# Fitting a small helical binder to a TPR repeat

How does a small protein grip a surface that is oily in one place and charged in the next? Our target, a TPR repeat from Cyanophyceae, offers helices bearing alanines, leucines and aromatic rings, interspersed with arginines, acids and amides. A binder must cover the nonpolar parts without stranding polar groups away from water.

Target sequence: MFRQNQLIRVAVVGAIAASLSLGGQAALGNSEGVFTPPDYEQQSIPDHLNTAEDWEIVGRDAAAVGDYHNAIFAFDKAIELARGNNPELLELRGWTQYLYQDYDAAIADLATAVELYRQLERQEDYRNAQQMRDYVVTRQSQAQLSASPRHLQR

Starting binder, 64 residues: PLSEEAREDVKEFGRKLLKDDNGEVDEDDIEEVDSFVDSLFDGGDDLTLFQIYEKVKPFVRERR

Co-folded model of the target and the binder:
């Protein structure tokens, strides 16, 4: 699908540009006074950039700078590649959705992570994910009370 | 720049994660987690909320 390839390139280019800004793009195409866009689209994206682990790294880097929208997109790709069988990825996306203030999506992801941890018999992770989900439920209730302007009108 | 409300929200999160299945929490653990949260907010590192929670979760889990 041509459109999927464009979405992948856009997300990867965003992450690569952020990394280049951090890592040393300043080592400078100033020779010749030419700003030439990098040709990295024609260089092969390493095969590991198409794994769940690669997309998790992209998502964590985006989240670490507060870009929760792009973090969630990257975690979507990671979860798809893991075939929905990685509870830590669901926990990551759920928490990022909470920080993005999408409480319904956060609760759904955390509930799925809870069930996967239970199936895997990972008892401490199960307990921790339950507490995270319950905390988000509490915060959703508080946000609904605080964000309702009906108490401020009239 | 993170608000004082965010600081208290992170502390409440830490306290909830400290509770075990019996709902019991050691008061010394609460003070230790609260102090850790304060150190993250008062540090000069300009951490985002995501980064703060990623540090608080393992810190709390070590105490349970």
């Amino acid at each position: 699908m041509f459109r999927q390839n464009q979405l992948i390139r856009v997300a990867v280019v965003g992450a690569i540009a952020a990394s280049l800004s951090l890592g040393g793009q300043a080592a400078l195409g100033n020779s010749e006074g030419v700003f030439t866009p990098p040709d990295y689209e024609q260089q092969s994206i390493p095969d590991h950039l198409n794994t769940a682990e690669d997309w998790e790294i992209v998502g964590r880097d985006a989240a670490a700078v507060g870009d929760y929208h792009n973090a969630i997109f990257a975690f979507d790709k990671a979860i798809e590649l893991a075939r929905g069988n990685n509870p830590e990825l669901l926990e990551l996306r759920g928490w990022t959705q909470y920080l993005y203030q999408d409480y319904d999506a956060a609760i759904a992801d955390l509930a799925t992570a809870v069930e996967l941890y239970r199936q895997l018999e990972r008892q401490e992770d199960y307990r921790n994910a339950q507490q995270m989900r319950d905390y988000v439920v509490t915060r959703q209730s508080q946000a609904q009370l605080s964000a309702s302007p009906r108490h401020l009108q009239r | 720049p993170l608000s004082e409300e965010a600081r208290e929200d992170v502390k409440e999160f830490g306290r909830k994660l400290l509770k075990d299945d019996n709902g019991e929490v050691d008061e010394d653990d609460i003070e230790e987690v609260d102090s850790f949260v304060d150190s993250l907010f008062d540090g000069g590192d300009d951490l985002t909320l995501f980064q703060i929670y990623e540090k608080v979760k393992p810190f709390v889990r070590e105490r349970r």

Every structure and every effect on binding described here comes from a prediction model, not from a laboratory experiment. Each candidate is built from and compared with the parent, the best design so far. All substitutions are in the binder, which meets the target through its first and third helices and nearby loops.

## Phe13Tyr + Phe50Ile

Phe13, in helix 1, lies against the target's Trp95, Met132 and Tyr135, while Phe50, in helix 3, covers target Ala63, Ala64, Leu92 and Leu99. What happens if one ring gains a hydroxyl and the other becomes a branched chain?

The candidate ranks far worse, with no reliable binding pose. A buried hydroxyl or the loss of a broad ring could each disturb the fit.

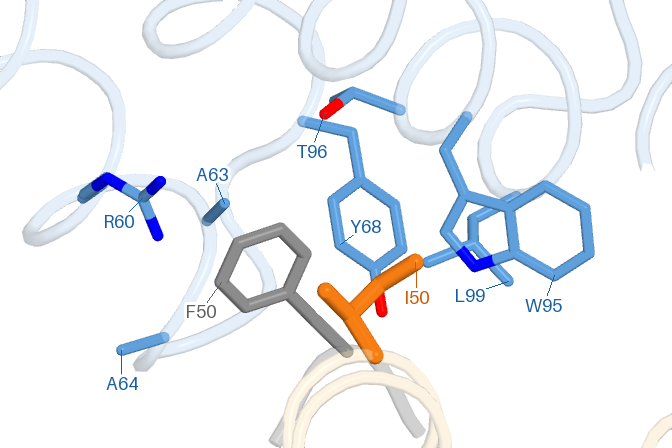
Phe50Ile on the parent's pose near target Ala63, Ala64 and Leu99, with the old side chain gray, the new orange and target residues blue. Dashes in these pictures mark polar contacts in a single prediction; the description keeps to bonds found in a majority of the models.

## Leu17Gln + Arg61Lys

Leu17, in helix 1, touches target Gln131. Arg61, in helix 3, pairs with target Glu91 and rests on Asn128. How do an amide and a different cation fare?

Predicted affinity falls steeply, and the model cannot place the binder with confidence. Glutamine sacrifices nonpolar surface, and lysine has fewer hydrogen-bonding options than arginine; either may matter.

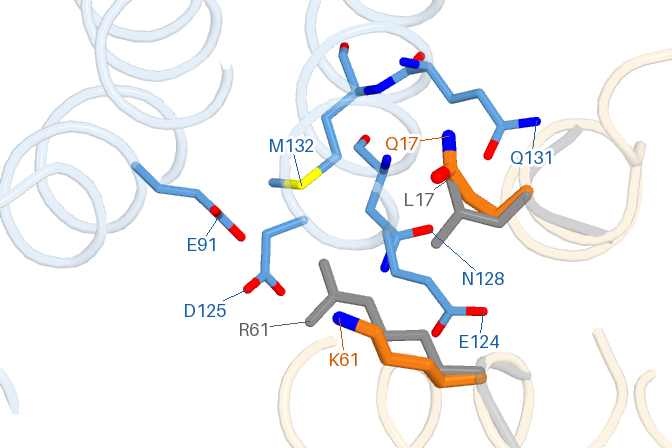
Leu17Gln + Arg61Lys on the parent's pose, near target Glu91, Asn128 and Gln131.

## Lys19Asp + Tyr53Phe

Loop residue Lys19 makes a backbone hydrogen bond with target Gln131, and Tyr53 of helix 3 lies on target Trp95 and Leu99. What follows from reversing a charge and removing a hydroxyl?

The pair is predicted to diminish binding greatly, leaving the pose uncertain. The listed contacts seem to need neither the charge nor the hydroxyl, so they offer little explanation.

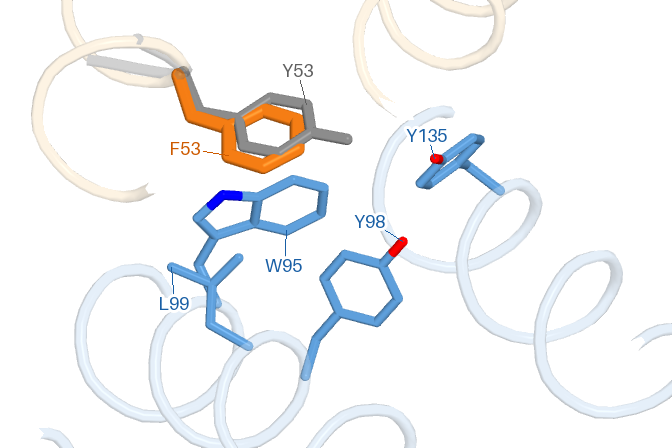
Tyr53Phe beside target Trp95, Tyr98 and Leu99.

## Asp9Glu + Phe50Tyr + Arg64Gln

Asp9, in helix 1, forms a salt bridge with target Arg139 and a backbone hydrogen bond with Tyr135. Phe50 covers the target's alanine and leucine patch. The binder's terminal Arg64 hydrogen-bonds to target Asn128 and Gln131, close to the like charge of Arg127. What do a longer acid, an added hydroxyl and a neutral tail bring?

This candidate ranks worse. Glu9 keeps both bonds and also packs against Arg139, but Tyr50 loses Leu92 and Gln64 only grazes Gln131. The binder's backbone bond to Gln131 shifts from Lys19 to Leu17, and its Arg61 leaves target Glu91. The lost polar links may outweigh any relief from repulsion.

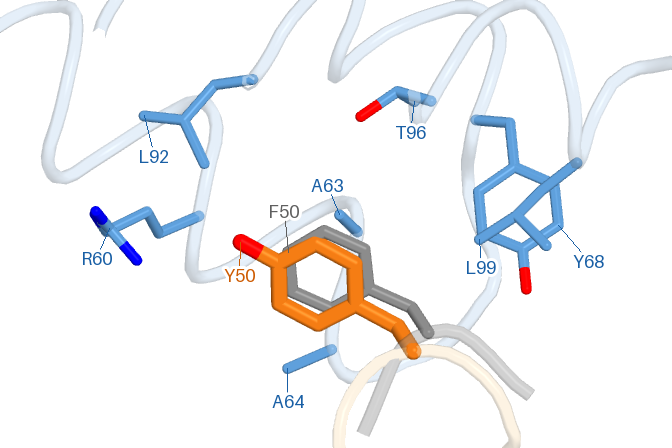
Phe50Tyr among target Ala63, Ala64, Leu92 and Leu99.

## Leu17Met + Thr48Ser + Tyr53Phe

Leu17 touches target Gln131, and Tyr53 rests on Trp95 and Leu99. Loop residue Thr48 hydrogen-bonds to the backbone of target Ala64 and packs against Ala64 and Val65. How do three conservative substitutions add up?

Predicted affinity falls. Met17 reaches further, adding target Asn128 and Met132, and Phe53 keeps the same partners. Ser48 holds the hydrogen bond but loses the packing, plausibly for want of threonine's methyl group. The binder's Arg61 also trades target Glu91 for Asp125 and leaves Asn128, so no single cause stands out.

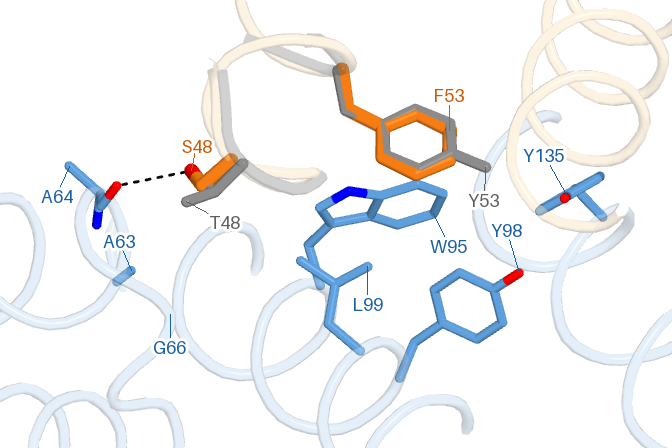
Tyr53Phe + Thr48Ser near target Ala64, Trp95 and Leu99.

## Phe50Tyr + Gln51Met

These helix 3 neighbors both touch target Ala64, with Phe50 also covering Ala63, Leu92 and Leu99. What if the first becomes more polar and the second less so?

The result ranks far worse and has no trustworthy pose. Tyr50 has already appeared in a docked candidate, which casts some suspicion on Met51, though the accompanying substitutions differed.

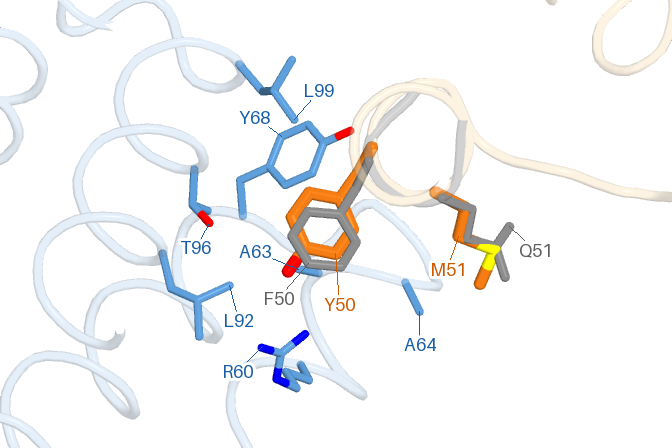
Phe50Tyr + Gln51Met on the parent's pose, near target Ala63, Ala64 and Leu99.

## Leu49Asn + Phe50Met

Leu49, in helix 3, only brushes target Tyr68 and Leu99, beside Phe50 on the nonpolar patch. How does this corner respond to an amide and a flexible chain?

Predicted affinity drops sharply, and no dependable complex emerges. Asparagine is generally a poor helix former, and methionine may cover the patch less firmly than a rigid ring.

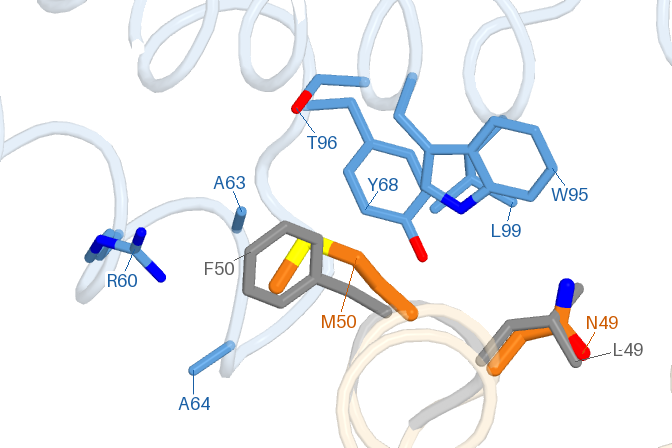
Phe50Met + Leu49Asn on the parent's pose, near target Tyr68 and Leu99.

## Leu17Met + Phe50Tyr + Tyr53Phe

Leu17 meets target Gln131, while Phe50 and Tyr53 share target Leu99. What if methionine enters at 17 and the two rings exchange a hydroxyl?

The combination ranks far worse, its placement unresolved. Each substitution has appeared in a docked candidate, so none alone rules out docking, and the contacts do not explain this result.

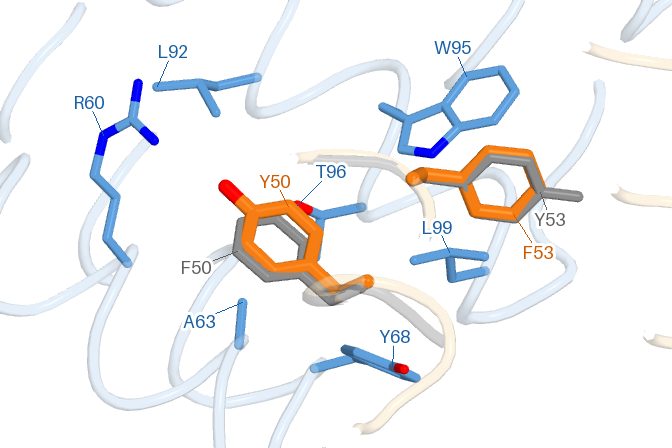
Phe50Tyr + Tyr53Phe on the parent's pose, near target Leu92, Trp95 and Leu99.

## Phe13Trp + Lys57Arg + Arg61Gln

Phe13 and helix 3's Lys57 both touch target Met132, and Arg61 pairs with target Glu91. What comes of enlarging the first two and neutralizing the third?

These substitutions are predicted to diminish binding severely, with no settled pose. Crowding around Met132 is one possibility, and losing the salt bridge is another.

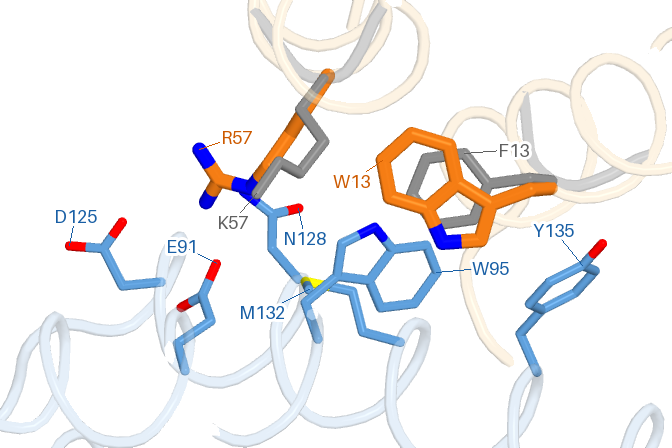
Phe13Trp + Lys57Arg on the parent's pose, near target Trp95, Met132 and Tyr135.

## Gln51Leu + Arg64Thr

Gln51 rests on target Ala64, and the binder's Arg64 bonds with target Asn128 and Gln131. How do a nonpolar chain and a short alcohol compare?

They rank far worse, and the binder's position becomes doubtful. Threonine probably cannot reach arginine's partners, while leucine may add exposed nonpolar surface beside a small alanine.

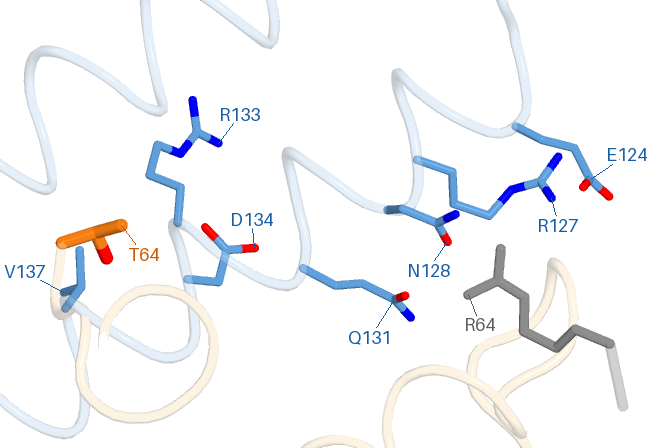
Arg64Thr on the parent's pose, near target Arg127, Asn128 and Gln131.

## Leu49Tyr + Glu54Asp

Leu49 makes glancing contact with target Tyr68 and Leu99, and Glu54 of helix 3 forms a salt bridge with target Arg60. What do a larger ring and a shorter acid do?

Predicted affinity falls a long way, without a credible pose. Aspartate keeps the charge but may fall short of Arg60, and tyrosine's bulk could also interfere.

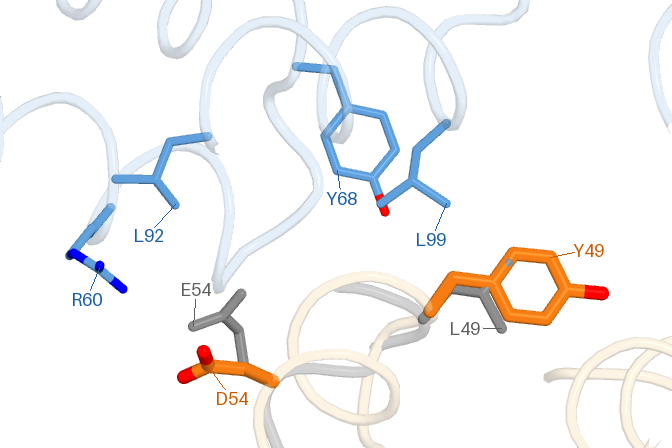
Leu49Tyr + Glu54Asp on the parent's pose, near target Arg60, Tyr68 and Leu99.

## Asp9Gln + Glu54Gln + Arg64Gln

Asp9 and Glu54 pair with target Arg139 and Arg60, respectively, while the binder's Arg64 sits near target Arg127. What happens when all three turn neutral?

The candidate ranks far worse and cannot be docked convincingly. Glutamine can hydrogen-bond but cannot form a salt bridge, so the lost charge pairing is a likely contributor.

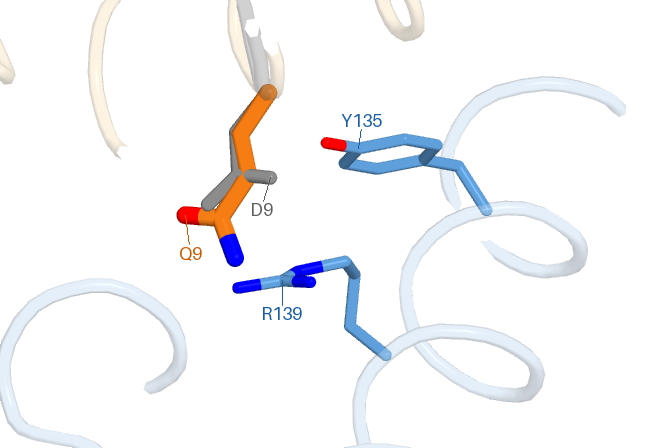
Asp9Gln on the parent's pose, beside target Tyr135 and Arg139.

## Asp9Glu + Lys16Phe + Lys19Leu

Asp9 pairs with target Arg139. Lys16, in helix 1, lies on target Tyr135, and both it and Lys19 make backbone hydrogen bonds with target Gln131. What if the acid lengthens and both lysines turn nonpolar?

Predicted affinity rises, and this candidate becomes the parent. Phe16 packs against target Gln131, Asp134 and Tyr135, and Leu19 keeps its backbone bond. Glu9 adds packing to its salt bridge, although positions 9 and 16 lose their backbone bonds. The ring's broader coverage is a plausible benefit, but the three substitutions share the credit.

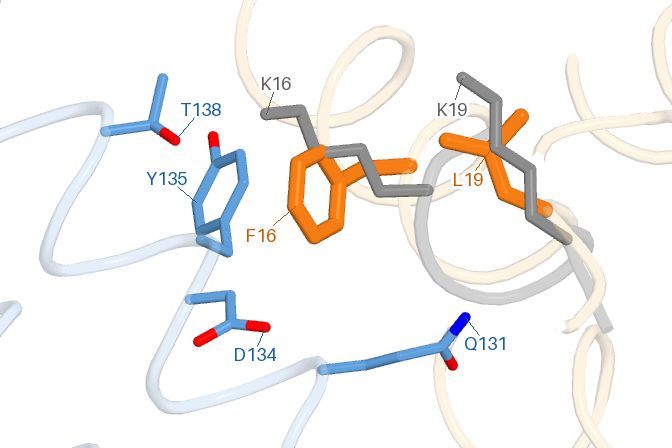
Lys16Phe + Lys19Leu near target Gln131, Asp134 and Tyr135.

## Leu17Met + Gln51Leu + Arg64Gln

In this parent, Leu17 only skims target Gln131 and Met132, Gln51 touches target Ala64, and the binder's Arg64 bonds with target Asn128 and Gln131. How do methionine, leucine and glutamine fare in their places?

They rank far worse, with no reliable pose. Earlier candidates that replaced Gln51 or Arg64 also lost ground, which suggests these polar residues matter, though neither has been changed alone.

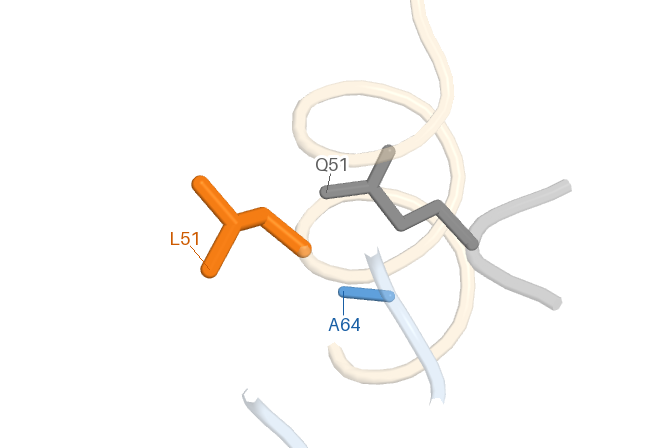
Gln51Leu on the parent's pose, beside target Ala64.

## Phe16Val + Arg61Leu + Arg64Glu

Phe16 spans target Gln131, Asp134 and Tyr135, while the binder's Arg61 and Arg64 both meet target Asn128. What follows from shrinking the ring, making one arginine nonpolar and turning the other into an acid?

The trio is predicted to diminish binding. Val16 gains a backbone bond with Gln131 but loses Asp134, and Leu61 still touches Asn128. Glu64 finds no lasting partner, despite target Arg127 nearby. A new salt bridge from the binder's Lys57 to target Glu91 apparently does not compensate.

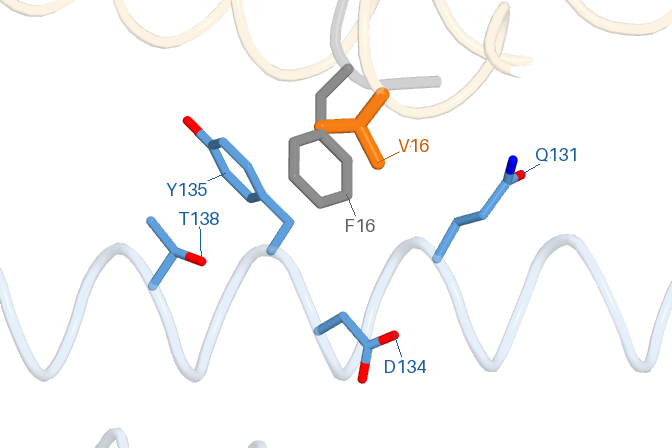
Phe16Val near target Gln131, Asp134 and Tyr135.

## Phe13Val + Phe16Asp + Glu54Tyr

Phe13 and Phe16 both lie against target Tyr135, and Glu54 pairs with target Arg60. What if helix 1 gives up these rings while helix 3 gains one?

Predicted affinity plunges, and the pose is undetermined. Valine offers less surface, Asp16 could repel target Asp134, and tyrosine cannot supply the salt bridge.

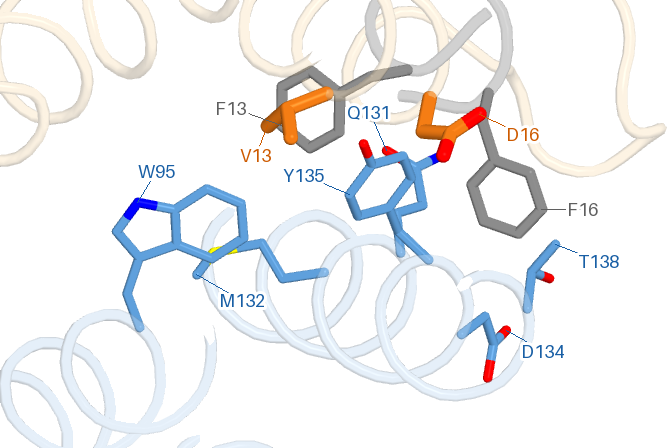
Phe16Asp + Phe13Val near target Trp95, Asp134 and Tyr135.

## Phe16Met + Leu17Ile + Phe50Ser

Phe16 covers target Gln131, Asp134 and Tyr135, Leu17 grazes Gln131 and Met132, and Phe50 rests on target Ala63, Leu92 and Leu99. How do a flexible chain, a branched isomer and a small alcohol compare?

This candidate ranks far worse and yields no convincing complex. Serine probably leaves the nonpolar patch uncovered, though the helix 1 substitutions may contribute.

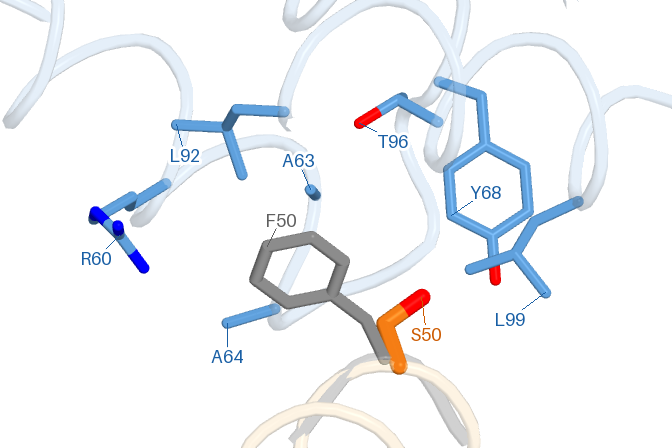
Phe50Ser on the parent's pose, near target Ala63, Leu92 and Leu99.

## Leu17Met + Phe50Tyr

Leu17 makes only light contact with target Gln131 and Met132, and Phe50 sits on target Ala63, Leu92 and Leu99. What do an unbranched chain and a hydroxyl bring to this parent?

The pair is predicted to boost binding and is carried forward. Met17 now packs against Gln131 and Met132, perhaps through its greater reach, while Tyr50 trades target Leu92 for Ala64. The binder's Lys57 gains contact with target Trp95, and its Arg61 packs and forms a salt bridge with target Asp125. Both substitutions ranked far worse alongside Tyr53Phe in the starting design, so their value seems to depend on context.

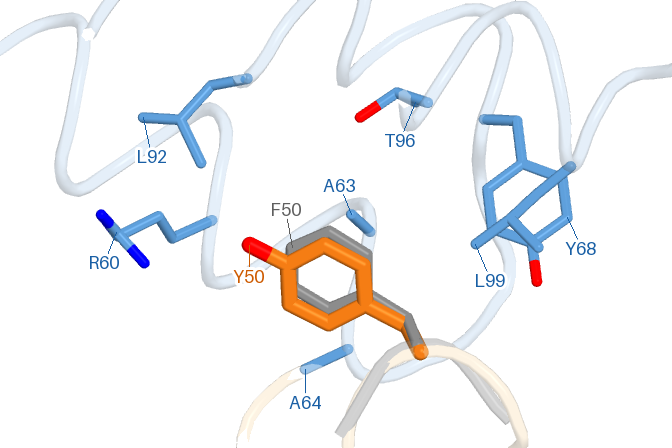
Phe50Tyr among target Ala63, Ala64, Leu92 and Leu99.

## What this target asks of a binder

The best design carries Asp9Glu + Lys16Phe + Leu17Met + Lys19Leu + Phe50Tyr. It ranks far better than the start, and its modelled interface is confident.

Final binder: PLSEEAREEVKEFGRFMLLDDNGEVDEDDIEEVDSFVDSLFDGGDDLTLYQIYEKVKPFVRERR

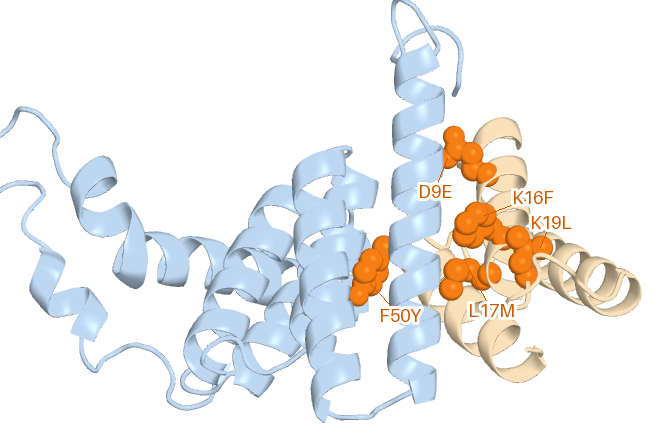
The final complex, with the target pale blue, the binder pale orange and side chains that differ from the start as orange spheres.

Because substitutions always came in groups, lessons about single positions remain inferences. The predictions favor an aromatic center: binder Phe13 and Tyr53 on target Trp95, Phe16 along target Gln131, Asp134 and Tyr135, and Tyr50 over target Ala63, Ala64 and Leu99. Beside these rings, a flexible methionine at binder position 17 reaches target Met132, and Leu19 holds a backbone bond with target Gln131.

Around that center, they favor matched polar partners. Binder acids at 9 and 54 meet target Arg139 and Arg60, binder Asp21 meets target Arg127, and binder Arg61 meets target Asp125. Thr48 and Gln51 settle against target Ala64, and the binder's Arg64 bonds with target Gln131 despite the like charge nearby.

The predictions discourage replacing Phe13, removing the ring at 16 or 50, dropping the hydroxyl of Tyr53, shortening or neutralizing Glu54, and exchanging Gln51 or the binder's arginines at 61 and 64. Every candidate containing one of those substitutions ranks below its parent.